Target, a bacterial head-tail adaptor protein: MYYLRPGNLYKDFVIEPLMAEKSTTGRAATKYDTESRQLLRGVLSDASPEVIERFSQNAHPVTHQIVQRGKPKAKDGDRLILENRAYYVEGVDPLGNLGLYTLYYVQQREDTHNGN

Starting design, a 77-residue minibinder: SNKALETLLAFLESIIKNNPFHKEDAEFVKKALKESNPTTAEDIFSALQELNKEKHSSITIVLLAMVDDFIEEEEKQ

Here is the predicted structure of the unmutated complex.
Amino acid sequence: MYYLRPGNLYKDFVIEPLMAEKSTTGRAATKYDTESRQLLRGVLSDASPEVIERFSQNAHPVTHQIVQRGKPKAKDGDRLILENRAYYVEGVDPLGNLGLYTLYYVQQREDTHNGN
Amino acid sequence: SNKALETLLAFLESIIKNNPFHKEDAEFVKKALKESNPTTAEDIFSALQELNKEKHSSITIVLLAMVDDFIEEEEKQ
Repeated sequence: MYYLRPGNLYKDFVIEPLMAEKSTTGRAATKYDTESRQLLRGVLSDASPEVIERFSQNAHPVTHQIVQRGKPKAKDGDRLILENRAYYVEGVDPLGNLGLYTLYYVQQREDTHNGN
Repeated sequence: SNKALETLLAFLESIIKNNPFHKEDAEFVKKALKESNPTTAEDIFSALQELNKEKHSSITIVLLAMVDDFIEEEEKQ
């Protein structure tokens, strides 16, 4: 991205909420609501070094962060879709609970729609 | 008007008080903004871009988003 001007920071992500994972047959299945049309306007950036370190012990390391205006529209376990890329929500920071901005800590997975 | 800057500084104070994980980055950005004392939303945006180039942080990106929202709101008037 060579263009850094006011008014061009936000991208439209589609929220695919995490559905219930519990299976009556004992086989765990992670499913997402791929029919969701809920949008999240967010500013995407690489995760800061402090964020990468904070999540370094997690099963799913964080790669990016997303800034959203307002209160959280997505939760841990949801995924956010931008241009065939999936960003899995690993943490939600409501930044002081003032309802002004929310920061998502997310993992981008390459080709994540191939059964992962 | 310095209302945009005052709003950003108040937000940074809230982070410093209530968010230990982002406190150090918020203190750095607050100090830098007070030293440069930008007076327009566009100058604040430019100052934040320079800070982000110097040290990439989550707080700087949040503040860029906040300033972008201020600029867009003004343009809709």

The site spans the target's strands, including Val67, Tyr101 and Leu103, a short helix bearing Glu50 and Val51, and loops around Leu9 and Leu95. The binder meets it with four helices and their connecting loops. All structures and effects on binding described here come from computation, not experiment.

## Variant 1: F45L

The F45L variant is predicted to lose affinity for the target. In the starting design, our current lead, Phe45 of helix 3 rests against target Arg5, Pro6 and Leu9. Leucine only grazes target Leu4, probably because it cannot span the patch that the ring covers. The lead is unchanged.

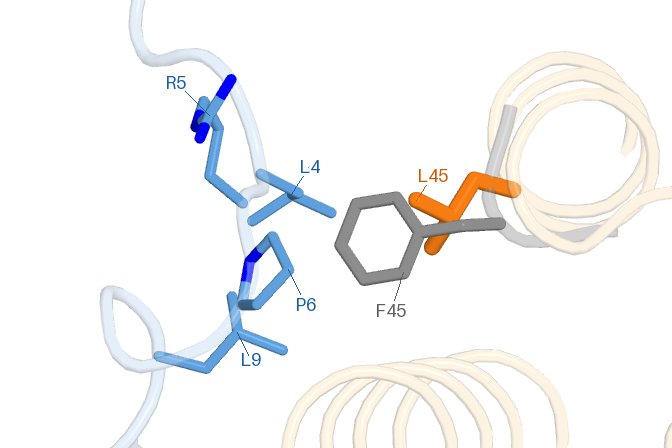
F45L beside target Leu4, Arg5, Pro6 and Leu9, with the old side chain gray, the new one orange and target residues blue. Here and below, any dashes link polar atoms that lie close in one sampled model; only those that persist from model to model count as bonds in the text.

## Variant 2: S58N

The S58N change seems to hurt predicted binding badly. Ser58, in helix 4, hydrogen-bonds to target Ser48 and Gln65. Asparagine keeps the first bond and presses against target Val51, Gln65 and Leu103. The larger side chain probably crowds a tight space, and it is not kept.

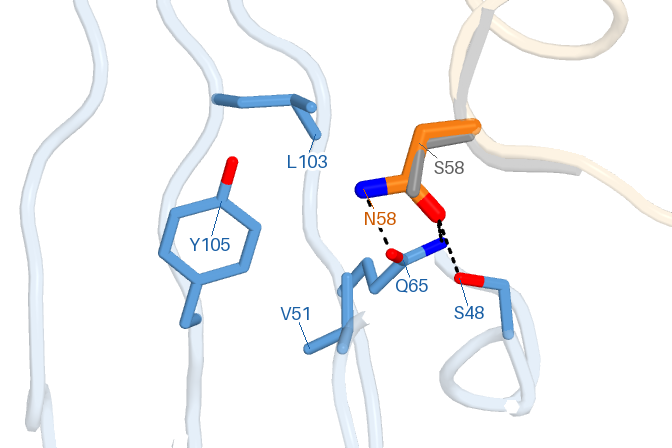
S58N with target Ser48, Val51, Gln65, Leu103 and Tyr105.

## Variant 3: F45Y + K55Y

With F45Y + K55Y, the binder's modelled affinity falls. Tyr45 retains only target Leu9 of phenylalanine's three partners. Tyrosine at loop position 55 gives up the salt bridge to target Glu50, and binder Gln49 loses its hydrogen bond to the target backbone. Either mutation could be responsible, and both are dropped.

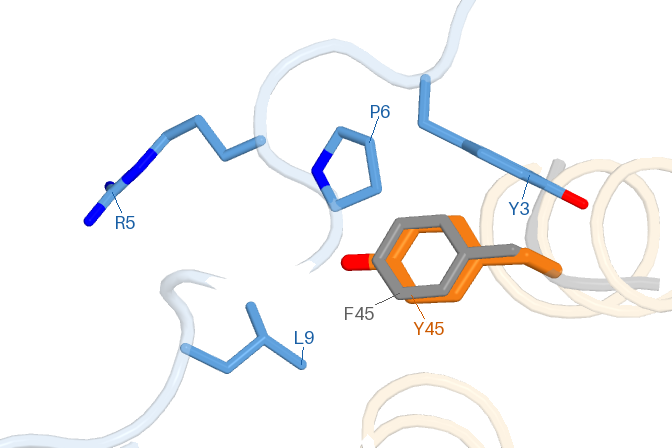
F45Y with target Tyr3, Arg5, Pro6 and Leu9.

## Variant 4: F11L

If F11L is made, binding is likely to be comparable. Phe11, in helix 1, lies against target Leu95, whereas leucine only brushes Leu95 and Tyr101. New contacts may compensate: binder Ser14 reaches target Gly96 and Leu98, and binder Ala65 meets target Val67. The lead keeps Phe11.

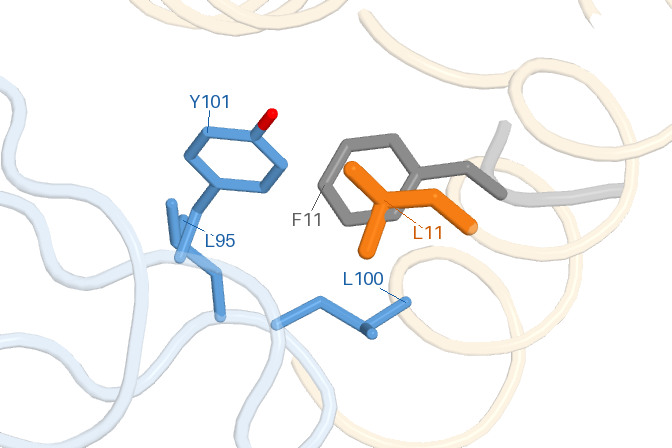
F11L with target Leu95, Leu100 and Tyr101.

## Variant 5: Q49D

In the modelled complex, Q49D binds about as favorably as the current lead. The shorter aspartate in helix 3 loses glutamine's hydrogen bond to the backbone of target Leu4, while binder Ser14 gains contact with target Leu98. The bond appears dispensable, but the mutation offers no advantage and is set aside.

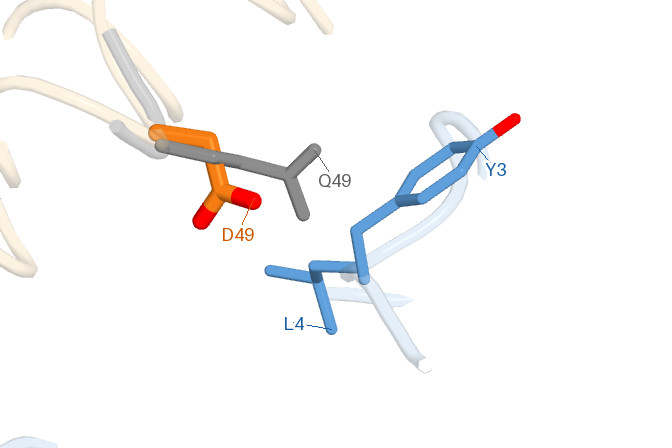
Q49D with target Tyr3 and Leu4.

## Variant 6: D25A + L64G

The D25A + L64G variant is expected to keep the lead's affinity. Ala25 removes a negative charge in helix 2 near target Glu50, and Gly64 gives up a faint contact between helix 4 and target Leu9. Binder Ser14 and Asn18 engage target Gly96, while binder Phe45, Gln49 and Lys55 each lose an interaction. Gains and losses may cancel, and the lead stands.

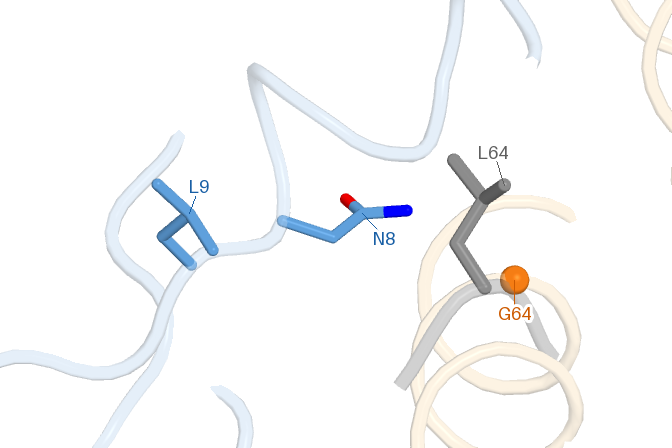
L64G with target Asn8 and Leu9.

## Variant 7: S58V + I71E

The S58V + I71E change appears to weaken predicted binding sharply. Val58 touches target Gln65 and Leu103 but makes neither of serine's hydrogen bonds. Glu71, in helix 4, contacts target Pro6 as isoleucine did. Binder Gln49 and Lys55 also lose their polar contacts. Given S58N, crowding at 58 is the likelier cause, though a cost from Glu71 cannot be excluded. Neither is kept.

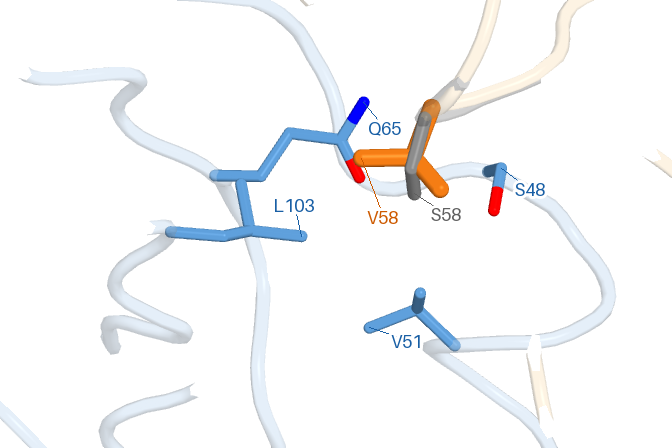
S58V with target Ser48, Val51, Gln65 and Leu103.

## Variant 8: F45Q + D69Y

When the binder carries F45Q + D69Y, its computed affinity holds steady. Gln45 has no lasting target contact. In helix 4, Asp69 hydrogen-bonds to target Tyr10 and Tyr101 and forms a salt bridge with target Arg69, whereas tyrosine merely leans on that arginine. Binder Ala65 gains contacts with target Tyr10, Val43 and Val67, which may offset these substantial losses. The lead is unchanged.

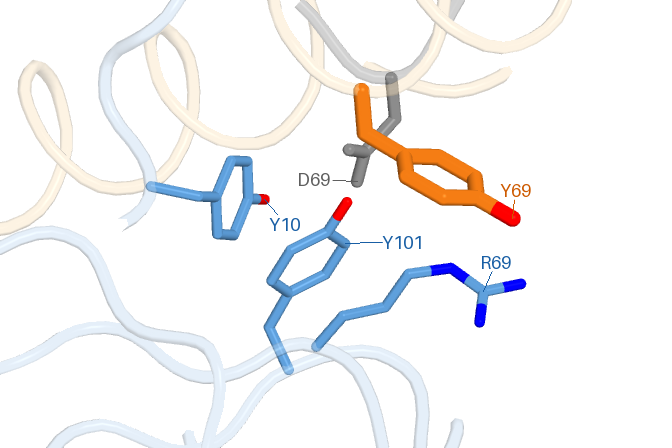
D69Y with target Tyr10, Arg69 and Tyr101.

## Variant 9: F11N + K55R

If F11N + K55R is introduced, binding is predicted to be poorer. Polar Asn11 loses the contact with target Leu95, and Arg55, though still positive, does not sustain the salt bridge to target Glu50. Variants 6 and 8 lose that bridge at no net cost, which points tentatively to position 11. Both mutations are discarded.

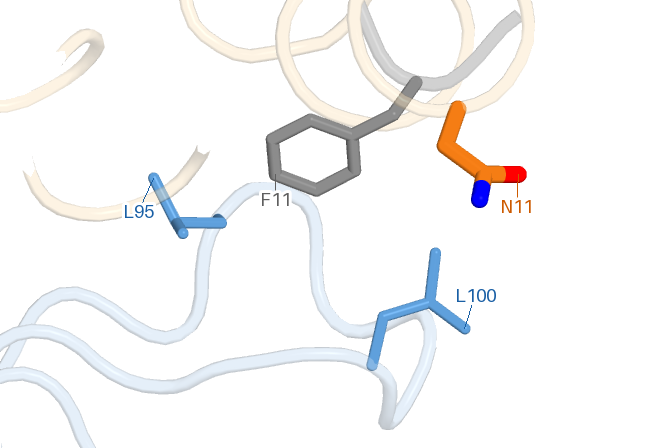
F11N with target Leu95 and Leu100.

## Variant 10: I15L + F45L

In the model, I15L + F45L binds less favorably than the current lead. Leu15, in helix 1, loses isoleucine's contact with target Leu95, and Leu45 again only skims target Leu4. F45L is unfavorable alone, so the effect of I15L remains unclear. The pair is dropped.

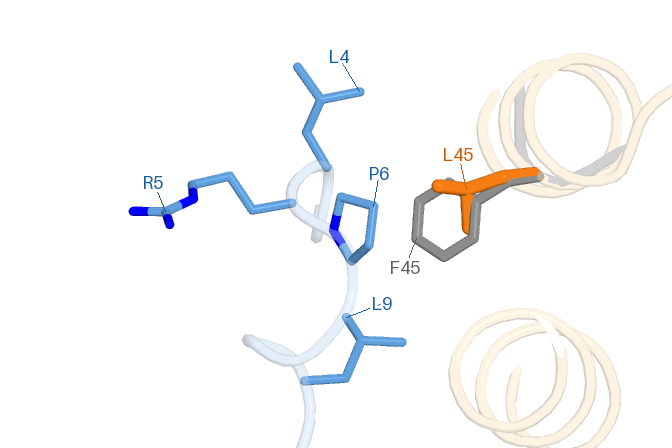
F45L with target Leu4, Arg5, Pro6 and Leu9.

## Variant 11: F21A + D69G

The F21A + D69G variant is predicted to match the lead's affinity. Alanine removes the helix 2 ring that covers target Glu50, Val51 and Arg54, and glycine erases the polar contacts of binder Asp69. Binder His56 now meets target Pro49, and binder Ala65 reaches target Tyr10 and Val43. As in variant 8, a closer approach by helix 4 may compensate. The lead stays.

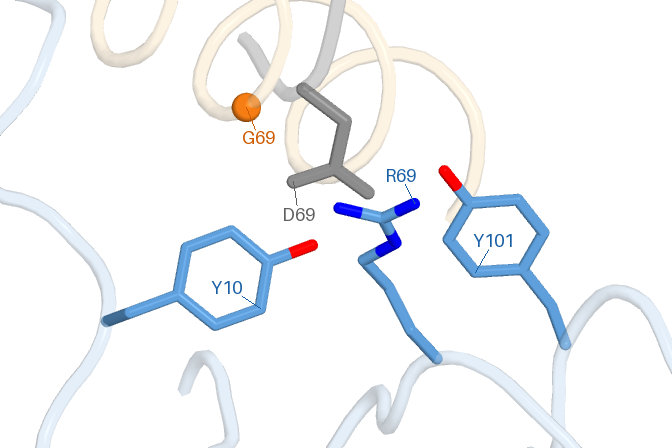
D69G with target Tyr10, Arg69 and Tyr101.

## Variant 12: L63A + K76R

The L63A + K76R change seems to help predicted binding. Neither helix 4 position holds a steady target contact before or after, and binder Ile15 actually loses touch with target Leu95. The contacts do not explain the gain. This variant becomes the current lead.

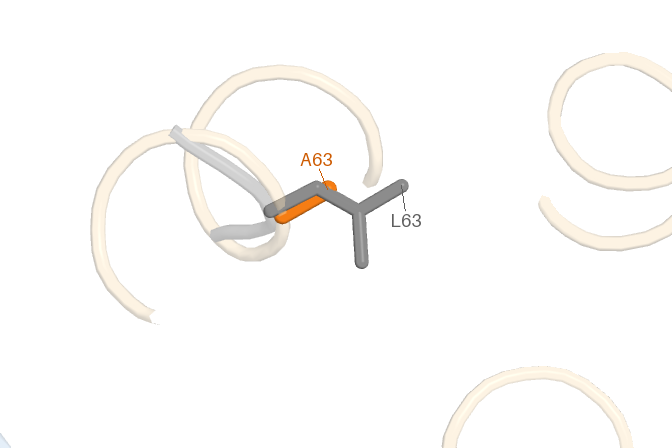
L63A, with no target residue close enough to be drawn.

## Variant 13: F11L + F45I

With F11L + F45I added, modelled affinity falls. In the new lead, Phe11 contacts target Leu95, Leu100 and Tyr101, and Phe45 covers target Leu4, Arg5, Pro6 and Leu9. Leu11 makes only glancing contacts, and Ile45 holds none. F11L was neutral in the earlier background, so position 45 is the stronger suspect. Neither is carried forward.

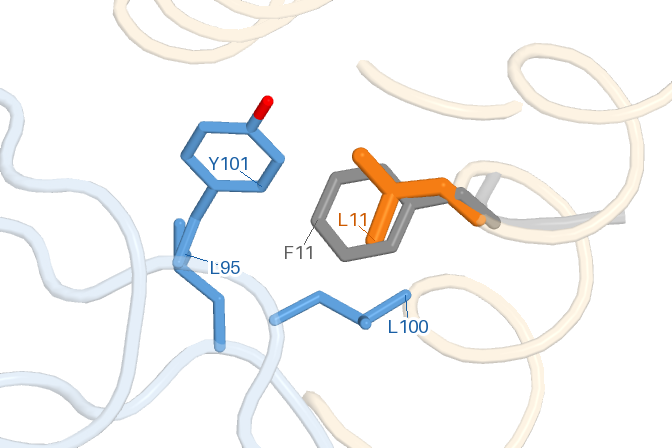
F11L with target Leu95, Leu100 and Tyr101.

## Variant 14: N19V

If N19V is made, binding is likely to be better. This loop position trades a hydrogen bond with target Asp93 for packing against target Leu95. Binder Ile15 regains Leu95 too, while binder Ile61 and Val62 pick up target Val67 and Leu103, respectively. Covering nonpolar surface is plausibly worth more here than a hydrogen bond that competes with water. N19V joins the lead.

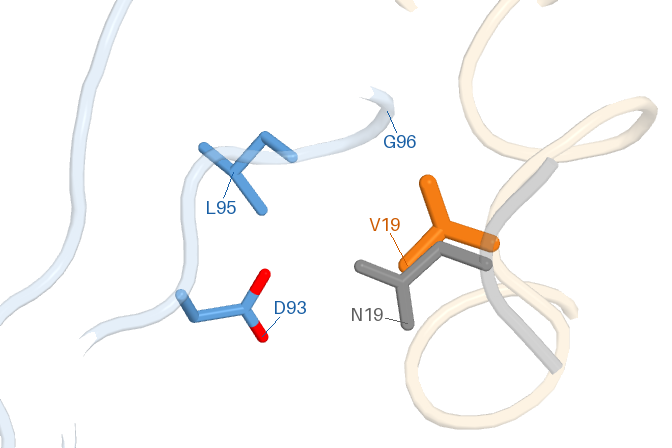
N19V with target Asp93, Leu95 and Gly96.

## Variant 15: S58A + D68Y

In the modelled complex, S58A + D68Y binds more favorably than the current lead. Ala58 sits against target Leu103, and its backbone hydrogen-bonds to target Ser48 and Glu50, suggesting that small size matters more than serine's hydroxyl.

Further along helix 4, Tyr68 gives up aspartate's contacts with target Pro6 and Gly7 and lays its ring on target Leu9 and Tyr10. Binder Glu72 gains a salt bridge to target Arg41, while binder Lys55 and Asp69 lose theirs. The two mutations' contributions cannot be separated, and both enter the lead.

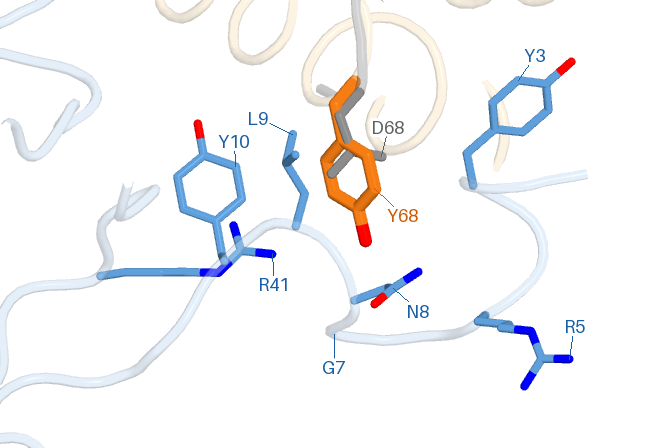
D68Y with target Tyr3, Arg5, Gly7, Asn8, Leu9, Tyr10 and Arg41.

## Variant 16: A10S + T39S

The A10S + T39S variant is expected to retain the lead's affinity. Neither position, in helix 1 and a loop respectively, has a steady target contact with either side chain. Binder Gln49 meets target Leu4, and binder Ala58 loses its backbone hydrogen bonds, with no evident net effect. The lead is unchanged.

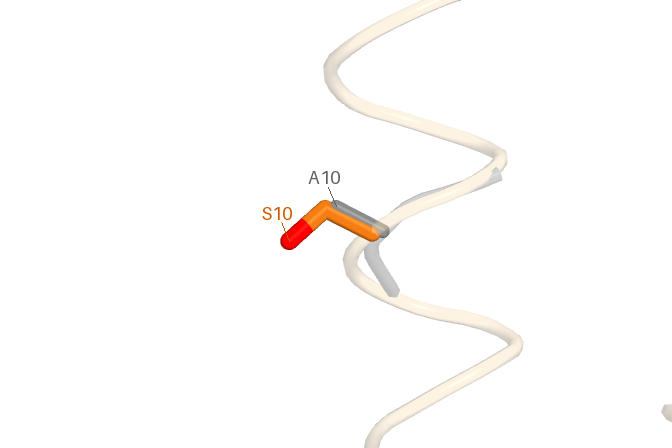
A10S, with no target residue near enough to be shown.

## The final design

The best design is variant 15, carrying N19V + S58A + L63A + D68Y + K76R. Its interface is confidently modelled, and it is predicted to bind far better than the start.

Final sequence: SNKALETLLAFLESIIKNVPFHKEDAEFVKKALKESNPTTAEDIFSALQELNKEKHSAITIVALAMVYDFIEEEERQ

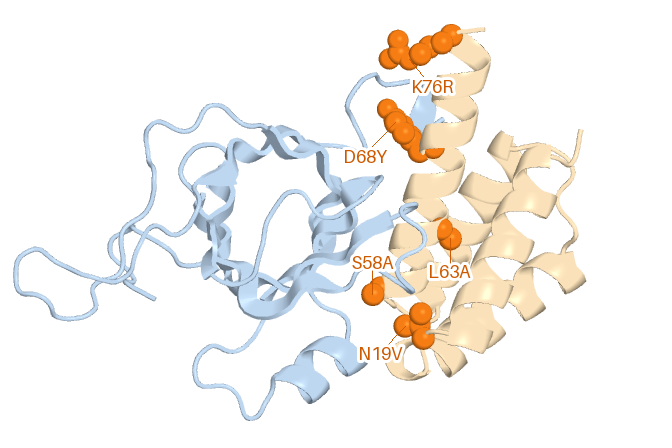
The final complex, with the target pale blue, the binder pale orange and side chains that differ from the start as orange spheres.

## What this target wants

The predictions favor nonpolar cover for the target's Leu95 loop, supplied by binder Phe11, Ile15 and Val19. Binder Ile61, Val62 and Met66 extend that cover over the target's strands around Val67, Tyr101 and Leu103. Position 58 is best kept small, as alanine or serine. The best model pairs Ala58 with an aromatic residue at 68, lying on target Leu9 and Tyr10.

Polar contacts surround this packing: binder His22 with target Asp93 and Tyr105, binder His56 with the backbone of target Asp46, and binder Glu72 with target Arg41. The histidines and Glu72 are never mutated, so their importance is untested. Binder Phe21 and Asp69 also contact the target, but appear replaceable when other contacts form.

The predictions chiefly argue against bulkier residues at 58 and, less firmly, a polar residue at 11. Phenylalanine is the safest choice at 45, where only glutamine paired with D69Y avoids a predicted loss, although Phe45 is not among the final model's main contacts. Positions away from the interface also deserve attention, since L63A + K76R improves computed binding without either residue holding a contact.